Q: The target is large ribosomal subunit protein uL23 from Dehalococcoides mccartyi: MNLYEVLRRPLISEKNSVHATQNKYAFEIAKGANKRMVKLAVEQAFNVTVEDVNMLHIPGKQKRMGRNLIQTAGLRKAIITLKEGDKITLFEGV

The starting binder is an antibody Fv: VH: QVQLVQSGAEVKKPGSSVKVSCKASGGNFRTASINWVRQAPGQGLEWMGGISVLFDMANYAQKFQGRVTITADKSTSTAYMELSSLRSEDTAVYYCARFVQVEKGSKEKKLVWGQGTTVTVSS VL: QSVLTQPPSASGTPGQRVTISCSGSSSKIGGALVNWYQQLPGTAPKLLIYDNNKRASGVPDRFSGSKSGTSASLAISGLQSEDEADYYCAANDDMEMFKVFGGGIKLTVL

Modelled complex:
Amino acid sequence: MNLYEVLRRPLISEKNSVHATQNKYAFEIAKGANKRMVKLAVEQAFNVTVEDVNMLHIPGKQKRMGRNLIQTAGLRKAIITLKEGDKITLFEGV
Amino acid sequence: QVQLVQSGAEVKKPGSSVKVSCKASGGNFRTASINWVRQAPGQGLEWMGGISVLFDMANYAQKFQGRVTITADKSTSTAYMELSSLRSEDTAVYYCARFVQVEKGSKEKKLVWGQGTTVTVSS
Amino acid sequence: QSVLTQPPSASGTPGQRVTISCSGSSSKIGGALVNWYQQLPGTAPKLLIYDNNKRASGVPDRFSGSKSGTSASLAISGLQSEDEADYYCAANDDMEMFKVFGGGIKLTVL
């Protein structure tokens, strides 16, 4: 897996904004990515030092599609803790 | 060294579109954020929008929302800005620009600009 | 009209300290990172200050930046004739996208 394919998108929400005040940042990550890959990808992309990576799976939702019930795809999420003094400020991520 | 080379000057009619290219060489395009800034004759700098190549996420100044499209092609290390529904007020020099780390691991930055693309909108 | 307001011009004499300002709403200045650019006649803009107060590579330490509330300032100590240029403030983020530019200020060295 290419290191630049590990991070899929930043996850920006009210809860994730509170994480930013605690030097924590959330990203959707590629299937099959591990903690080491996520750490390296963030450090390389943003020129920061990652101190911790917490990996999560957010399960998909059931939706009705005509007569059928389907399970939407879940997502894999990483919460990144940076070294004190390092920051990632995202687009419109006030 | 990072360089940004833009496509050549264009003369366009009102109501048409222009698509300016910005080819990057050197550095790491995959982690770049490419900005598009224009400067009308005798005027100041005006940010139009930009794209994060890593996330394939574009953002546009409100003034240009709906008229500008910014894209990036990772395979050619080229960013594009397309401005539609051209008016005479769109006559300007259009620049692409990005920040570059001075050295690997450094937090110091410098700004690299393309040479500019003159777009003239006239009947 | 620009969201960031700069005076249209300023002047000083060699050796002086000059301060040029950039103001906007608290949402535009307070929550954003401010950069300063120098544009010499006939050239592309050059980065002077990024992230409010950090000097770009190769920029002399006589240039300094600060931010307070709804205002940002660029200070130039020991003014030199080659400092005559247009100066722009801009608010941008860590993704290094400009969000908005000030209208620019023409600095004349007398």
């Amino acid at each position: 897996m290419n290191l630049y394919e590990v991070l899929r998108r930043p996850l920006i929400s009210e809860k994730n904004s509170v994480h930013a005040t605690q030097n924590k940042y959330a990203f959707e990550i590629a299937k099959g990515a591990n903690k080491r890959m996520v750490k390296l990808a963030v450090e390389q992309a943003f020129n920061v030092t990652v101190e911790d990576v917490n990996m999560l799976h957010i399960p998909g939702k059931q939706k009705r599609m005509g007569r059928n019930l389907i399970q939407t795809a879940g997502l894999r999420k990483a919460i990144i803790t940076l070294k004190e003094g390092d920051k990632i400020t995202l687009f419109e991520g006030v | 060294q990072v360089q940004l080379v833009q496509s050549g000057a264009e003369v366009k009619k009102p109501g048409s579109s222009v698509k300016v290219s910005c080819k990057a060489s050197g550095g790491n395009f995959r982690t770049a954020s490419i900005n598009w800034v224009r400067q009308a004759p005798g005027q100041g700098l005006e940010w139009m929008g930009g794209i994060s190549v890593l996330f394939d996420m574009a953002n546009y100044a409100q003034k240009f929302q709906g008229r500008v499209t910014i894209t990036a092609d990772k395979s050619t290390s080229t960013a594009y800005m397309e401005l539609s529904s051209l008016r005479s007020e769109d006559t300007a020099v259009y620049y692409c620009a990005r920040f570059v780390q001075v050295e690997k691991g450094s937090k110091e930055k410098k700004l690299v600009w393309g040479q500019g693309t003159t777009v003239t909108v006239s009947s | 009209q620009s969201v960031l307001t700069q005076p249209p011009s300023a002047s000083g004499t060699p050796g002086q300290r000059v301060t040029i300002s950039c103001s906007g709403s608290s949402s535009k200045i307070g929550g954003a990172l401010v950069n300063w650019y120098q544009q010499l006649p006939g050239t592309a803009p050059k980065l002077l200050i990024y992230d409010n107060n950090k000097r770009a590579s190769g920029v002399p330490d006589r240039f300094s930046g600060s931010k307070s509330g709804t205002s940002a300032s660029l200070a130039i100590s020991g003014l030199q004739s080659e400092d005559e240029a247009d100066y722009y403030c801009a608010a941008n983020d860590d993704m290094e996208m400009f969000k908005v530019f000030g209208g620019g200020i023409k600095l004349t060295v007398l």

Where do they meet?

A: The structures and rankings here come from computed predictions, with no affinity measured. Numbering runs sequentially along each chain, including the antibody's heavy (HC) and light (LC) chains.

HC F55 in CDR-H2 nestles among target L7, R8, R9, P10, F27 and F46. HC N28, R30, T31 and L54 gather around target Y4. CDR-H3 hydrogen-bonds to target N47 and forms a salt bridge with D86, while HC N59 and LC M97 rest against target F91.

Q: Call the best design so far the template. What does LC D93W in CDR-L3 do?

A: It ranks higher and becomes the template. The aspartate only grazes target F91, and the tryptophan has no stable contact. However, the pose shifts, bringing HC S33 against target F91 and E92, and HC W47 against F91, so the benefit appears indirect.

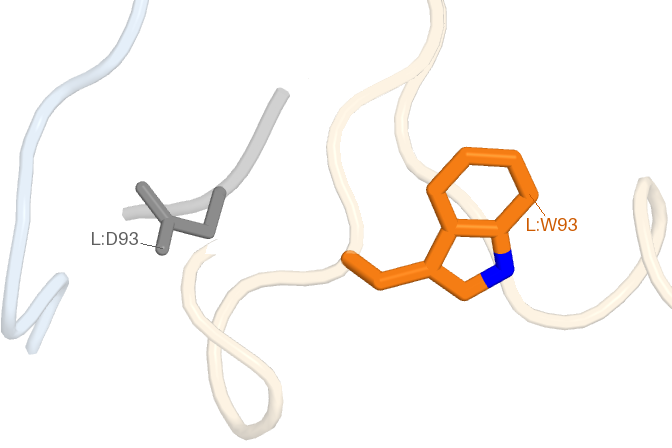
LC D93W, with the old binder laid onto the new pose and no target residue near enough to draw; close-ups show old side chains gray, new ones orange and target residues blue. In every panel, a dashed line is a polar contact in that particular model; some don't hold up in repeat predictions, and the text doesn't count them.

Q: What about HC S52F with HC L54F, both in CDR-H2?

A: This candidate ranks far lower. HC F52 meets target F46 and L90, where serine only brushes L90 and F91, and HC F54 adds target A45 to its Y4 contact. But HC S33, N35 and W47 lose target E92, G93 and F91, respectively. The added bulk may lever that patch away.

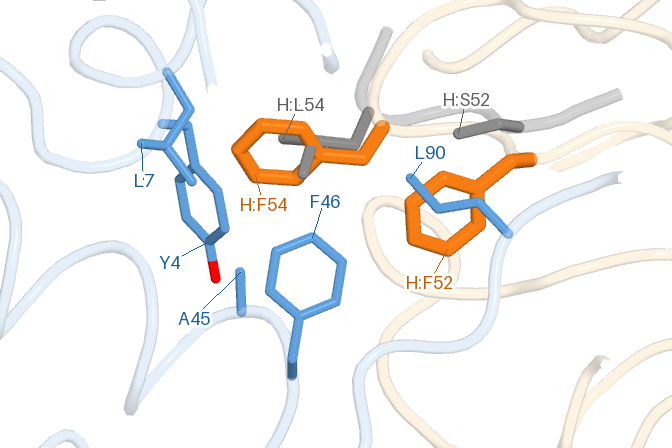
HC S52F and L54F with target Y4, L7, A45, F46 and L90.

Q: And HC I51L with HC F55W in that loop?

A: Predicted binding is much worse. In the template, HC I51 skims target F91 and HC F55 fills its pocket. The candidate has no reliable pose, so contacts cannot explain the drop.

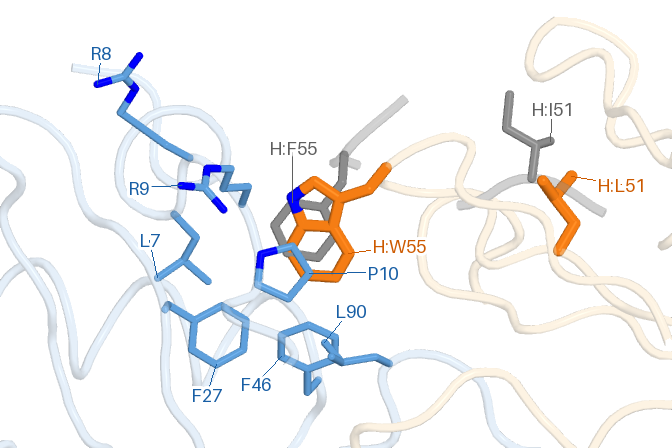
HC I51L and F55W with target residues including L7, P10, F27 and F46.

Q: How does HC N59P, also in CDR-H2, fare?

A: It ranks lower. Proline firms up a marginal contact with target F91, and some contacts form elsewhere, but HC S33 loses its packing against target E92, and HC N35 against G93 and V94. Proline's restricted backbone may unsettle the fit.

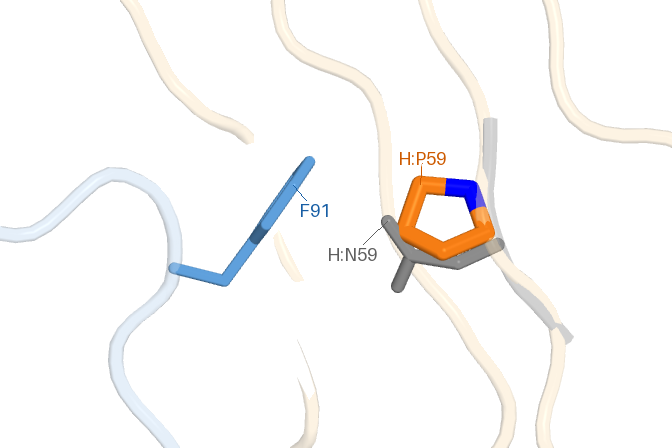
HC N59P with target F91.

Q: What of HC R30L in CDR-H1 with HC F99Y in CDR-H3?

A: The pair is predicted to bind worse. Leucine keeps arginine's contact with target Y4. Tyrosine retains target E92 and G93 and hydrogen-bonds to the G93 backbone, but gives up V94, whose backbone bond to LC K99 also disappears. A looser hold on the target's tail may outweigh the new bond.

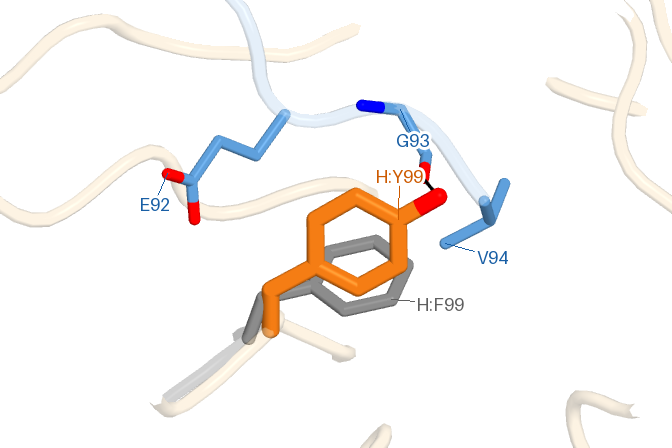
HC F99Y with target E92, G93 and V94.

Q: Suppose HC R30S comes with LC L33M in CDR-L1?

A: That ranks far lower. The template's arginine lies against target Y4, and its leucine just reaches target K87. No dependable pose emerges for the candidate, leaving the cause open.

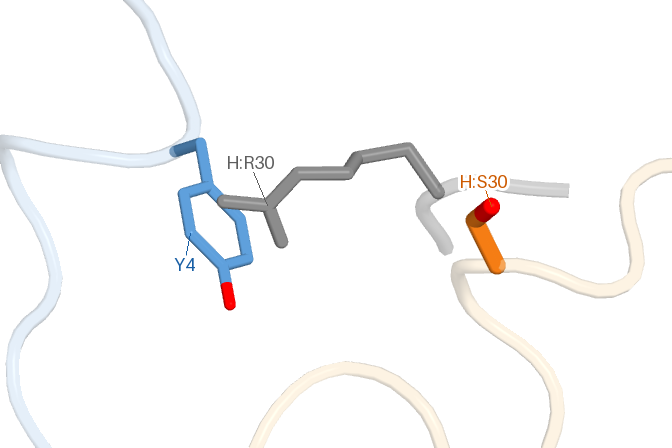
HC R30S with target Y4.

Q: How about HC S33I in CDR-H1 with HC I51L?

A: It ranks lower. The serine fits against target F91 and E92 and hydrogen-bonds to the E92 backbone, whereas neither new residue holds a steady contact. HC R30, N35 and W47 also lose packing. A small polar residue probably suits HC 33, though neither edit is tested alone.

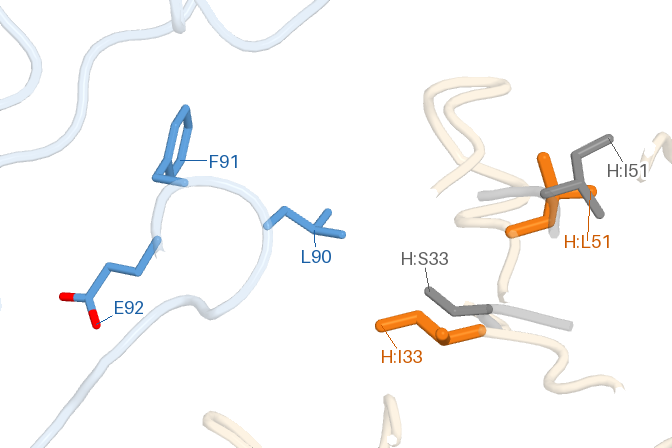
HC S33I and I51L with target L90, F91 and E92.

Q: What happens with LC L33D in CDR-L1 and LC F98S in CDR-L3?

A: This candidate is predicted to bind better, and both edits enter the template. Aspartate turns leucine's glancing contact with target K87 into a salt bridge. LC 98 has no stable target contact before or after. Charge pairing is the likelier explanation, but the two effects are not separated.

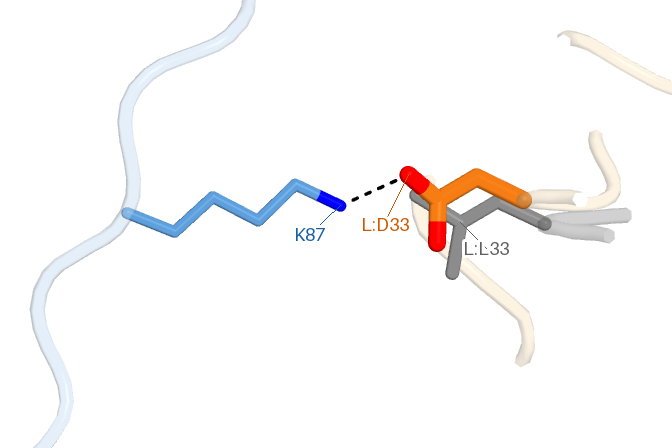
LC L33D with target K87.

Q: And LC K99V in CDR-L3?

A: It ranks higher and is carried forward. Valine sits against target G93 and V94 as lysine does, and LC N92 gains contact with G93. A compact, nonpolar side chain plausibly fits better beside the target's terminal valine.

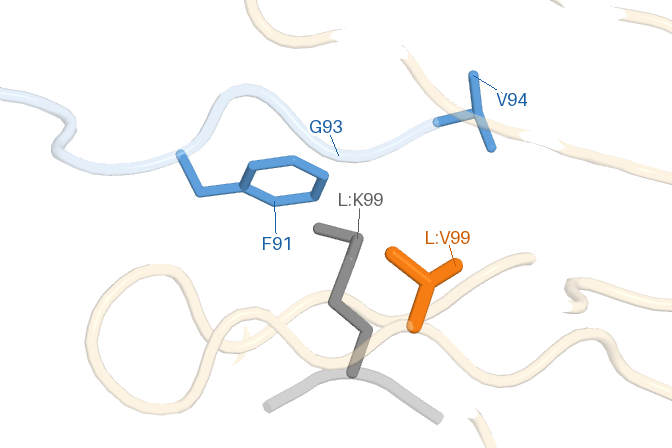
LC K99V with target F91, G93 and V94.

Q: What does HC F55Y do?

A: Predicted binding is far worse. The edit adds only a hydroxyl to the ring lodged among target L7 through P10, F27 and F46, yet no trustworthy pose results. This largely hydrophobic pocket may lack room or a bonding partner for it.

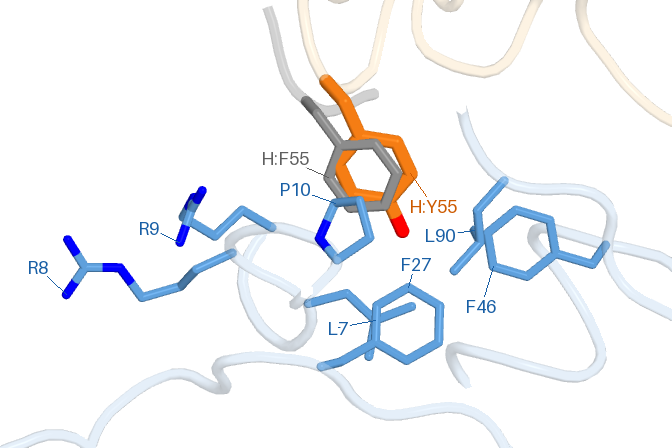
HC F55Y with target residues including L7, P10, F27 and F46.

Q: What about HC T31L in CDR-H1 with HC F55W?

A: The candidate ranks far below the template. Leucine preserves threonine's contacts with target Y4 and A45. Tryptophan stays in the pocket but loses target F46, and HC L54 comes off target Y4, suggesting that the larger ring seats differently.

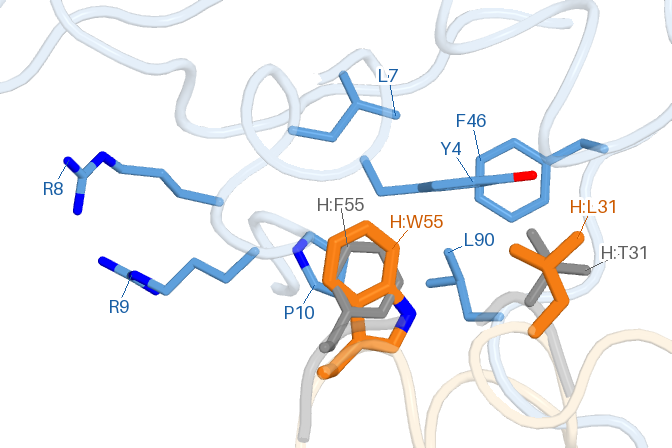
HC T31L and F55W with target residues including Y4, L7, P10 and F46.

Q: And if HC T31K accompanies HC F55W?

A: It too ranks far lower. Lysine loses target Y4 and scarcely reaches A45, while tryptophan trades target F46 for L90. HC M57 gains target I12, but HC N28, R30 and L54 all lose contacts with Y4. Every candidate containing HC F55W fares badly, which implicates that edit without isolating it.

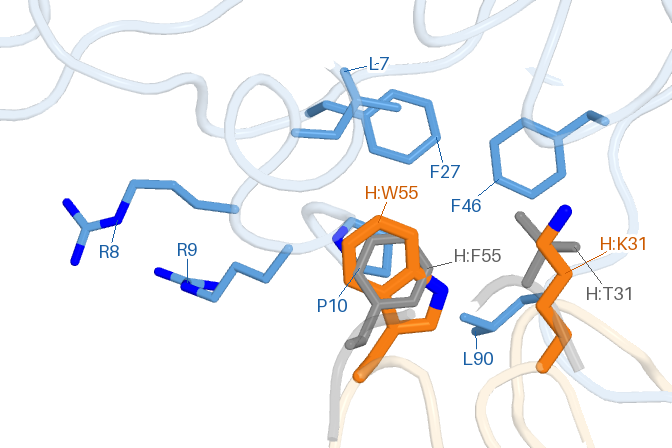
HC T31K and F55W with target residues including P10, F27, F46 and L90.

Q: How does HC N28P in CDR-H1 do with HC F55R?

A: It is predicted to bind much worse. Proline replaces a hydrogen bond to target Y4 with packing. Arginine meets target P10, I12 and L90, abandoning most of the pocket, perhaps because its charge is hard to bury. HC R30 and T31 also lose their packing around target Y4.

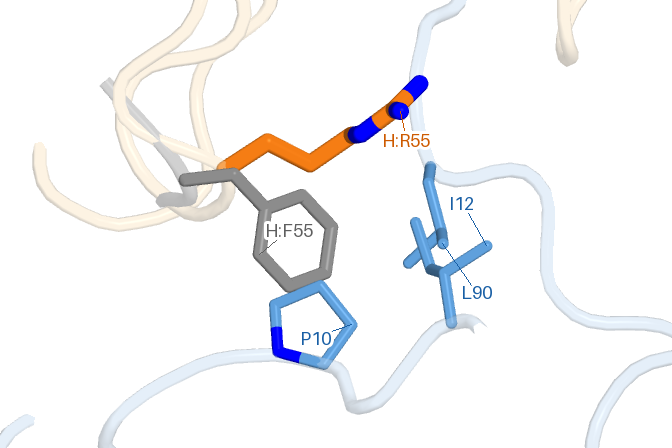
HC F55R with target P10, I12 and L90, the old binder laid onto the new pose.

Q: What about HC F99P in CDR-H3 with LC D94P in CDR-L3?

A: Together they rank lower. HC P99 retains target E92. LC P94 keeps target T89 but loses F91 and the hydrogen bond to the L90 backbone. Although LC M95 gains target L90, HC S106 loses its backbone bond to target N47. The prolines may constrain these loops unfavorably.

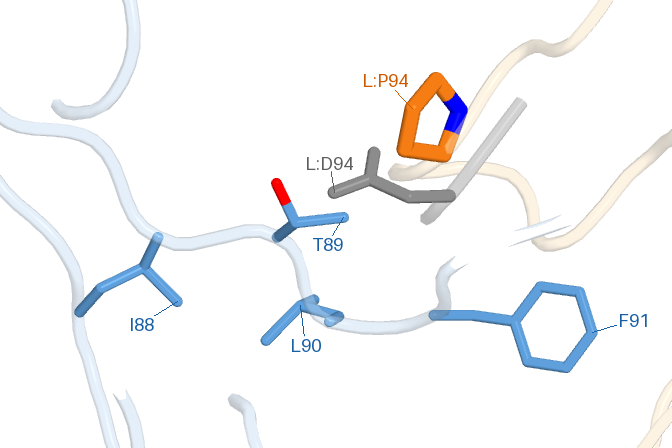
LC D94P with target I88, T89, L90 and F91.

Q: And HC T31V?

A: It ranks about the same, so the template stays. Valine resembles threonine in shape and keeps target Y4 and A45, suggesting that the hydroxyl matters little.

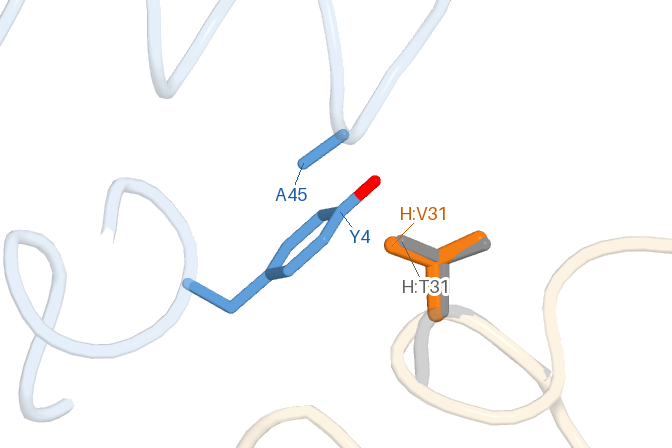
HC T31V with target Y4 and A45.

Q: Which design ranks highest overall?

A: The one carrying LC L33D, D93W, F98S and K99V, which ranks far above the start and has a confidently predicted interface: VH: QVQLVQSGAEVKKPGSSVKVSCKASGGNFRTASINWVRQAPGQGLEWMGGISVLFDMANYAQKFQGRVTITADKSTSTAYMELSSLRSEDTAVYYCARFVQVEKGSKEKKLVWGQGTTVTVSS VL: QSVLTQPPSASGTPGQRVTISCSGSSSKIGGADVNWYQQLPGTAPKLLIYDNNKRASGVPDRFSGSKSGTSASLAISGLQSEDEADYYCAANWDMEMSVVFGGGIKLTVL

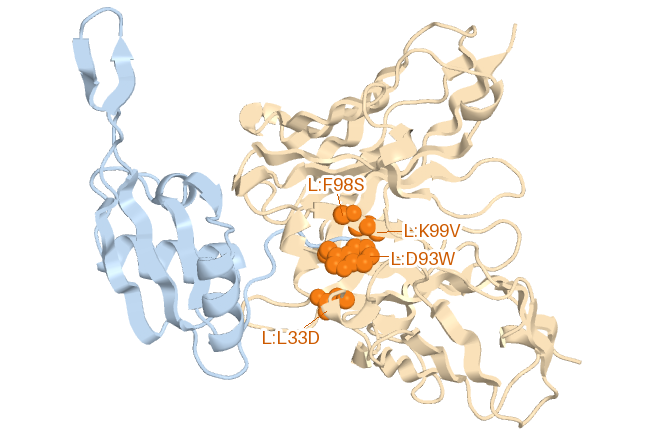
The final complex, with the target pale blue, the binder pale orange and side chains that differ from the start as orange spheres.

Q: What does this target want from a binder?

A: The predictions favor phenylalanine at HC 55 for the pocket around target P10, F27 and F46. Around target Y4, they favor keeping HC N28, R30 and L54, with threonine or valine at HC 31. Opposite charges pair LC D33 with target K87, HC K107 with target D86, and HC K109 with target E92.

The target's tail, F91 through V94, is best held by small polar HC S33 and N35 bonding to its backbone, with aromatic HC W47 and F99, compact LC V99 and LC D94 alongside. LC W93 seems to help through the pose.

The predictions disfavor tyrosine at HC 55 and proline at HC 59. On evidence from paired edits, they also disfavor larger or charged residues at HC 55, extra bulk at HC 33, 52 and 54, and prolines at HC 99 and LC 94. New contacts do not appear to repay a weaker hold on the pocket or the tail.